A minibinder against ribosomal protein S18 acetylase RimI

The surface of RimI covered by this 64-residue helical minibinder centered on a short, largely nonpolar helix. Acidic residues lay at one end of that helix and an arginine at the other, with strands and a histidine-bearing loop nearby. Every structure and outcome described here came from computer prediction, and none was measured in a laboratory.

Target sequence: MPPTIRPAALPDLAAIEGIAKRAYAPYIARIGREPAPMLEDYSCLVLARQVWVLEEQQAIAGFVVLLDAHQALLLDNLAVHPEAQGRGHGRQLLAFAEQQAAAAGHSCVRLYTNAAMSENIALYSRHGYVETHRAVEHGLHRVYMSKPLD

Starting binder sequence: SLEEIFAGMSEEQKRAQQKFLLSWLLSINEKLDNSSDGRYRAALERQMSNFQEVLAAFRKALGR

Predicted structure:
Amino acid sequence: MPPTIRPAALPDLAAIEGIAKRAYAPYIARIGREPAPMLEDYSCLVLARQVWVLEEQQAIAGFVVLLDAHQALLLDNLAVHPEAQGRGHGRQLLAFAEQQAAAAGHSCVRLYTNAAMSENIALYSRHGYVETHRAVEHGLHRVYMSKPLD
Amino acid sequence: SLEEIFAGMSEEQKRAQQKFLLSWLLSINEKLDNSSDGRYRAALERQMSNFQEVLAAFRKALGR
Repeated sequence: MPPTIRPAALPDLAAIEGIAKRAYAPYIARIGREPAPMLEDYSCLVLARQVWVLEEQQAIAGFVVLLDAHQALLLDNLAVHPEAQGRGHGRQLLAFAEQQAAAAGHSCVRLYTNAAMSENIALYSRHGYVETHRAVEHGLHRVYMSKPLD
Repeated sequence: SLEEIFAGMSEEQKRAQQKFLLSWLLSINEKLDNSSDGRYRAALERQMSNFQEVLAAFRKALGR
């Protein structure tokens, strides 16, 4: 049974929230507060059709939040359950985001992440994302990255 | 900018804004669920796109 990616539905909320809490909890000490994905209202994002889940053997192993920003797709959040990490799921979700952006006619995928999340920055860099700039916004140190889809 | 407007809101104003956005989203989905007319559905999809932009600006102002 290969893993599949599908739109999230409201019954998936507990799994999505649980993955966000587990995947981002290690960053609390580094950032000095709960990372934003742990505080997110996922019900609103699911109802707005902005969340996709990766399902493996009838369990949710990860999710991605994608926002349409006209000429670009914003990869808002990508998380894999800690017990499911190391199986290529992050790469599969990232490839899905890029496929969605291309299908919608966007020229790139963009993202921003907290500067302290060095593992996320390294992951995106390995997959062809390039830092475009940094900013301090609302007291948060954000690293902006982009990948063109030529 | 819309993000700057949201960032300037009090916590009470932000809670009221969140309730308004949820109500707006539920209205769009209810109308989509109850319509089969293609032109009307296309207009609702444009309204959903507008909602998503406002939501993104609001979430970003909250540090999301």

In the starting model, the binder's second and third helices lay against target C44, L45, L47 and A48, while its tail reached toward target Y112 and R142. Each design made a substitution in the binder and was compared with the best design so far, initially the starting sequence.

For binding to the target, E to I at position 45 was predicted to be very harmful. Binder E45, in the third helix, had formed a salt bridge with target R49, and with isoleucine there the complex could not be modelled reliably. Losing the charge pair may have contributed, as may isoleucine's branched shape, which suits helices less well. The substitution was dropped.

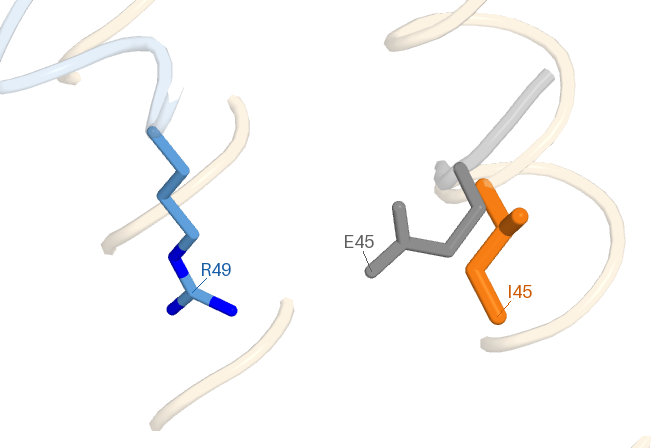
E to I at binder position 45 beside target R49, with the old side chain gray, the new one orange and target residues blue, as in all the close-ups. In every panel, a dashed line is a polar contact in that particular model; the text counts only contacts that most of the models share.

G to Y at position 63 gave a worse predicted binder and was discarded. Binder G63, in the tail, had grazed target A36, L140 and R142. Tyrosine added only a glancing contact with target H138, while binder R64 lost its backbone hydrogen bond to target Y112. The tail may have needed glycine's flexibility to sit properly.

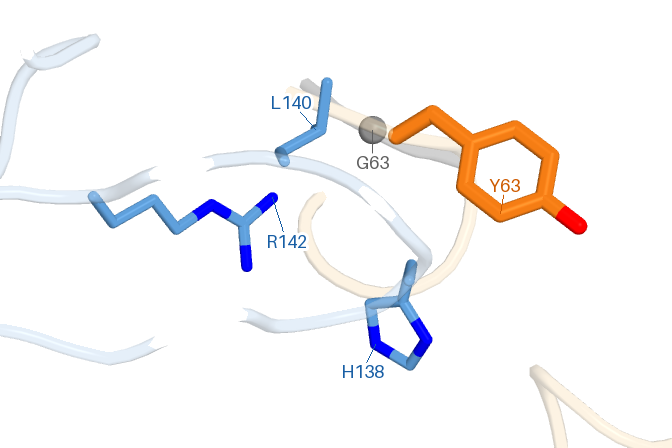
G to Y at binder position 63, with target H138, L140 and R142.

The L to Y change at position 26 seemed to do little for predicted binding. Leucine, in the binder's second helix, had only brushed target L47, whereas tyrosine rested against it. Elsewhere, binder L22 gained contact with target C44, but binder E53 lost its hydrogen bond to target H70, among other exchanges. Gains and losses may have cancelled, and leucine stayed.

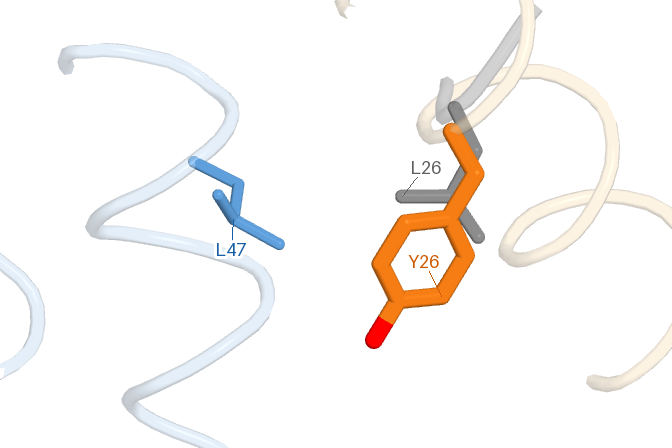
L to Y at binder position 26, with target L47.

The variant with F in place of L at position 25 was predicted to bind far less tightly than the best design so far. Binder L25, in the second helix, had sat against target C44, L47 and A48. Phenylalanine left no dependable binding arrangement, perhaps because its rigid ring was too large for the space between the helices. It was not kept.

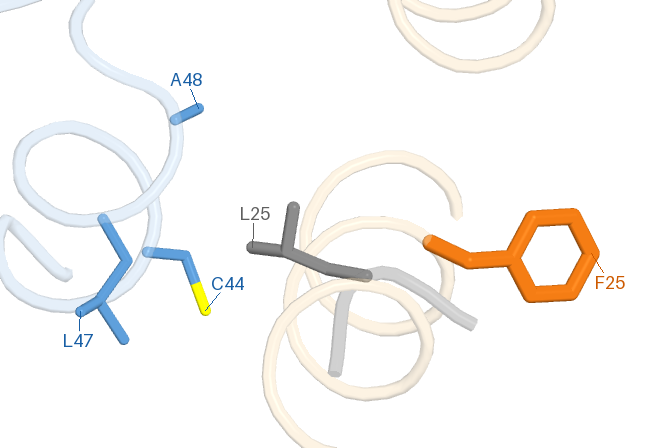
L to F at binder position 25, with target C44, L47 and A48.

Within the binder, M to Q at position 48 sharply decreased the computed affinity and was set aside. Methionine, in the third helix, had lightly touched target L47, A48 and R49, but glutamine made no consistent contact. The binder shifted, separating its L25 from target C44 and its E3 from target H138. Even a light nonpolar contact may have helped hold it in register.

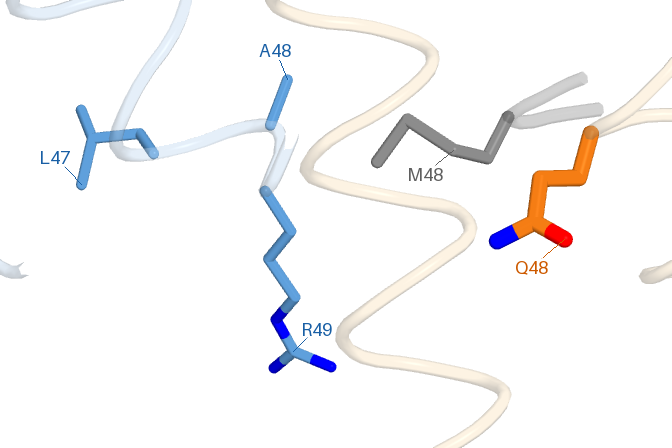
M to Q at binder position 48, with target L47, A48 and R49.

With L changed to R at position 25, the binder was expected to bind much less strongly. Leucine's contacts with target C44, L47 and A48 gave way to a complex too uncertain to interpret. A long, charged side chain probably fitted poorly against this close, nonpolar surface, and the substitution was dropped.

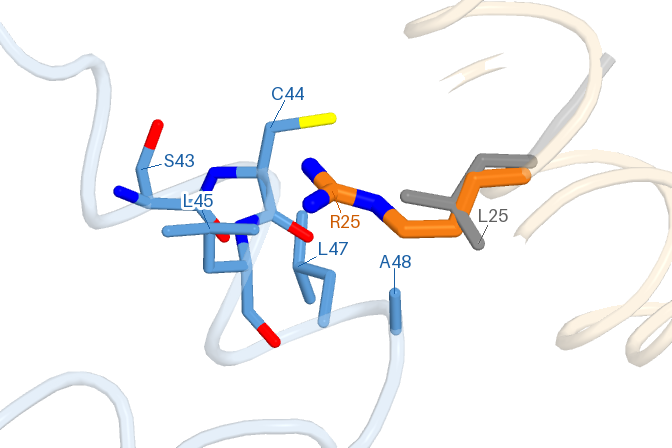
L to R at binder position 25, laid onto the earlier design's pose, with target S43, C44, L45, L47 and A48.

For predicted binding, Q to E at position 13 was very harmful. Binder Q13, in the second helix, had no regular partner on the target, yet the glutamate variant could not be placed with confidence. The contacts did not explain this result. Glutamine was retained.

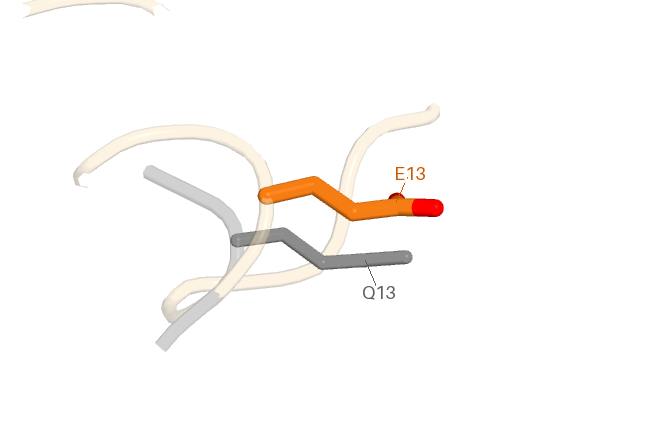
Q to E at binder position 13, with no target residue close enough to be drawn.

L to E at position 25 gave a far worse predicted binder, with no reliable model of the complex. Target C44, L47 and A48, which the leucine had covered, offered no positive charge to compensate for burying a carboxylate. Like arginine, glutamate probably brought both bulk and charge where neither fitted, and it was discarded.

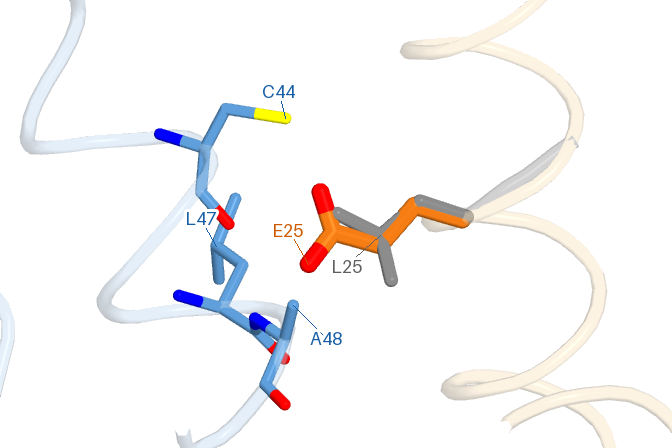
L to E at binder position 25, laid onto the earlier design's pose, with target C44, L47 and A48.

The R to N change at position 59 seemed to hurt predicted binding badly. Binder R59, in the third helix, had lain against target E40 and L45 and formed salt bridges with target E40 and D76. With asparagine, no trustworthy arrangement emerged. A short, neutral side chain presumably could not bridge those acids, so arginine stayed.

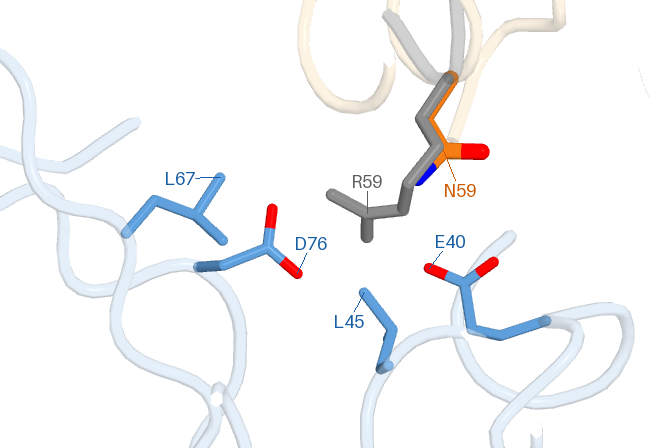
R to N at binder position 59, laid onto the earlier design's pose, with target E40, L45, L67 and D76.

The variant with K in place of Q at position 18 was predicted to bind more tightly than the best design so far. Binder Q18, in the second helix, had hydrogen bonded to target D41, and lysine lay against that aspartate and formed a salt bridge. The new charge pair apparently outweighed losses elsewhere, including the salt bridge from binder R64 to target E40. K18 was carried forward.

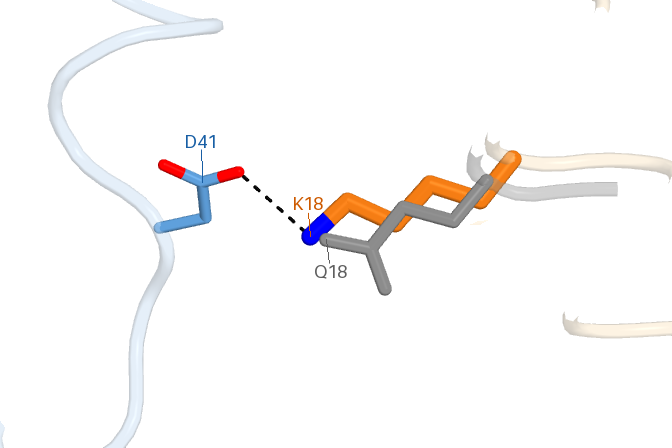
Q to K at binder position 18, with target D41.

Within the K18 binder, E to Y at position 3 greatly decreased the predicted affinity. Binder E3, in the first helix, had hydrogen bonded to target H138 while sitting near the like-charged target E137. Tyrosine removed that charge but left the binder's placement uncertain. The lost hydrogen bond or the ring's bulk might have been responsible. The substitution was not kept.

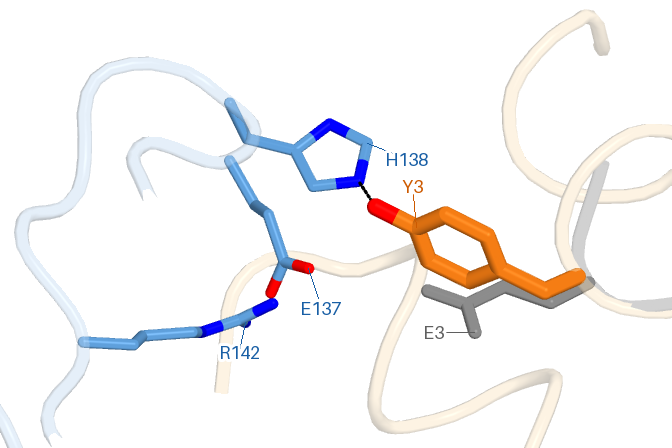
E to Y at binder position 3, with target E137, H138 and R142.

With L changed to V at position 22, the binder was expected to bind more strongly. Leucine, in the second helix, had made no lasting target contact, while valine lightly touched target C44 and L47. Binder L26 settled against target L47 and binder N29 gained a hydrogen bond to target R49, although binder E3 lost its bond to target H138 and binder K60 its contacts with target Y112 and Y144. The smaller side chain may have let the helix seat better. V22 joined K18 in the best design so far.

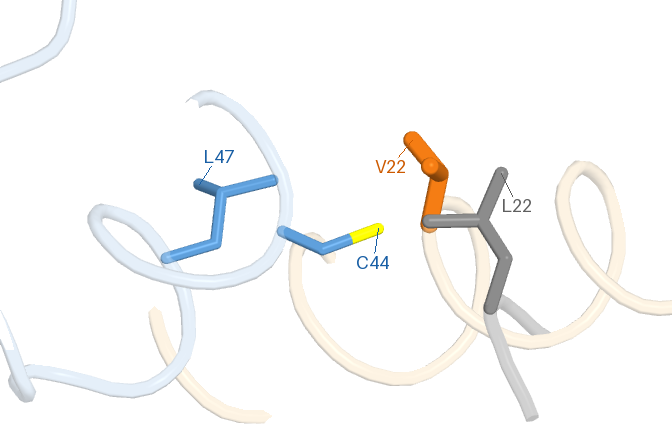
L to V at binder position 22, with target C44 and L47.

For binding to the target, L to G at position 25 was predicted to be beneficial. Glycine gave up leucine's contacts with target C44 and A48 and only skimmed target L47. However, binder F51 now met target L47, and binder D33 formed a salt bridge with target R49 as binder E45 lost its own. Removing the side chain probably made room for a closer fit, consistent with the poor showing of F, R and E, though those were tested without K18 and V22. G25 was carried forward.

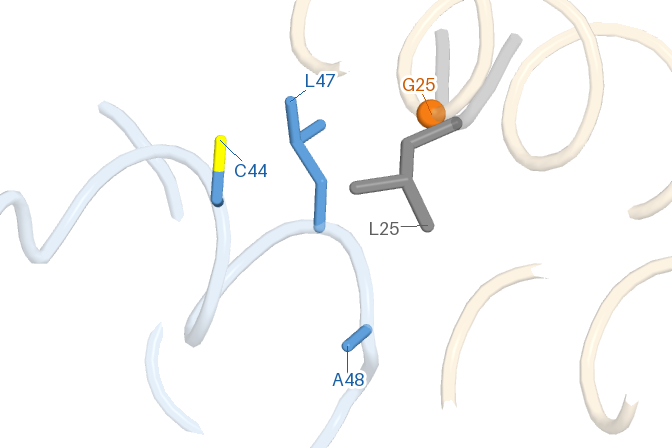
L to G at binder position 25, with target C44, L47 and A48.

Q to N at position 52 gave a much worse predicted binder and was dropped. Binder Q52, in the third helix, had hydrogen bonded to the backbone of target A48. Asparagine instead bonded to target Q50 and the backbone of target D68, and lay against target L67 and D68, while binder L32 lost contact with target R49. The shorter amide may have found new partners only at the cost of the wider fit.

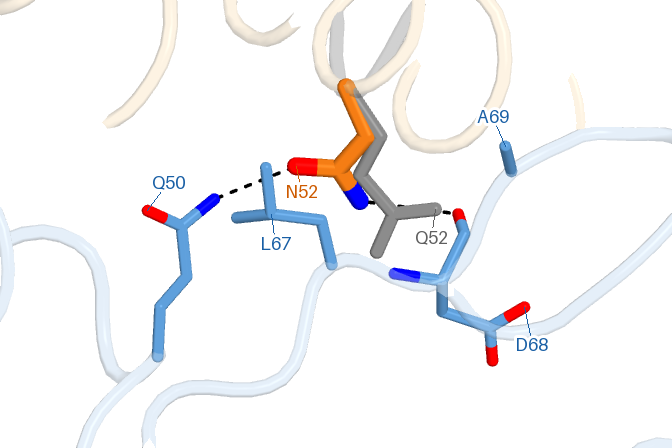
Q to N at binder position 52, with the old binder laid onto the new pose and target Q50, L67, D68 and A69 drawn.

The R to H change at position 59 seemed to hurt predicted binding severely. Histidine still touched target L45 and hydrogen bonded to target E40, but arginine's salt bridges to target E40 and D76 were gone, and binder R64 came away from target L39. Together with the asparagine result, this suggested that the site needed reach and positive charge. Arginine was retained.

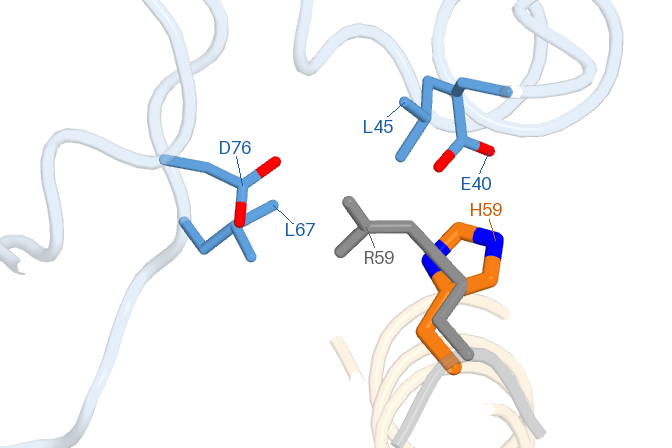
R to H at binder position 59, with target E40, L45, L67 and D76.

The variant with T in place of S at position 35 was predicted to bind about as tightly as the best design so far. Neither residue, in the loop between the binder's second and third helices, made sustained contact with the target, so the extra methyl group probably had little to affect. Serine stayed.

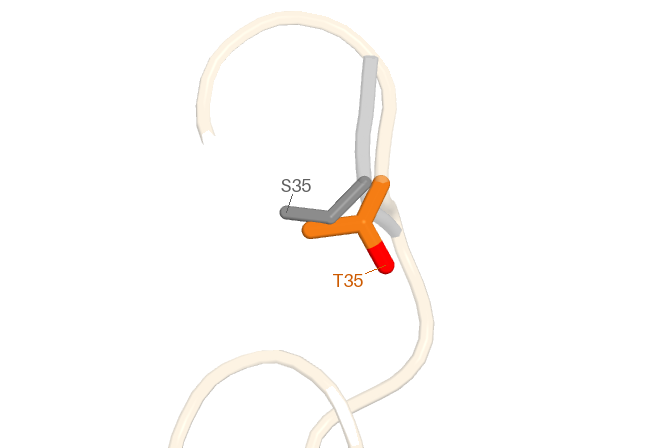
S to T at binder position 35, with no target residue close enough to be drawn.

The best design overall carried K18, V22 and G25. It was predicted to bind far better than the starting design, and its interface was modelled with confidence.

Final binder sequence: SLEEIFAGMSEEQKRAQKKFLVSWGLSINEKLDNSSDGRYRAALERQMSNFQEVLAAFRKALGR

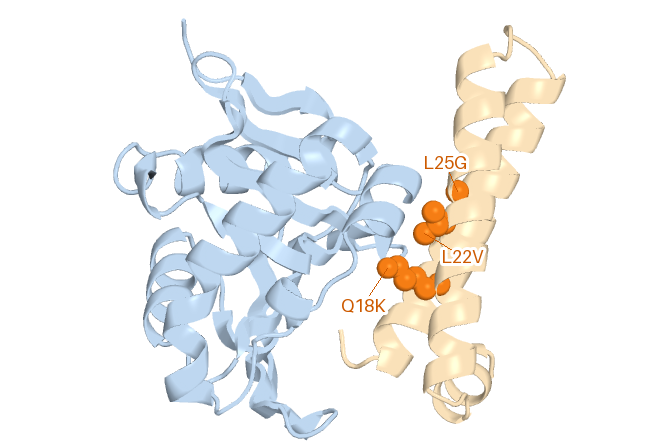
The whole final complex, with the target pale blue, the binder pale orange and the side chains that differ from the start as orange spheres.

The predictions favored positive charge facing the target's acids: lysine at binder position 18 for target D41, and arginine at position 59 for target E40 and D76. Over the target's nonpolar helix, they favored a small valine at position 22 and glycine at 25, with binder L26, M48, F51 and L55 supplying the hydrophobic contact. Binder Q52 and N29 hydrogen bonded to the backbone of target A48 and L47, and binder N29, L32 and D33 engaged target R49. Of the residues in these last two groups, only L26, M48 and Q52 were tested directly.

The predictions disfavored bulky or charged replacements at binder position 25, a polar amide at 48, a shorter amide at 52, short and largely neutral residues at 59, and tyrosine in place of the tail's G63. Isoleucine at 45, glutamate at 13 and tyrosine at 3 also fared badly, for less clear reasons. Overall, the models favored a close fit around the target's short helix, with complementary charges at both ends.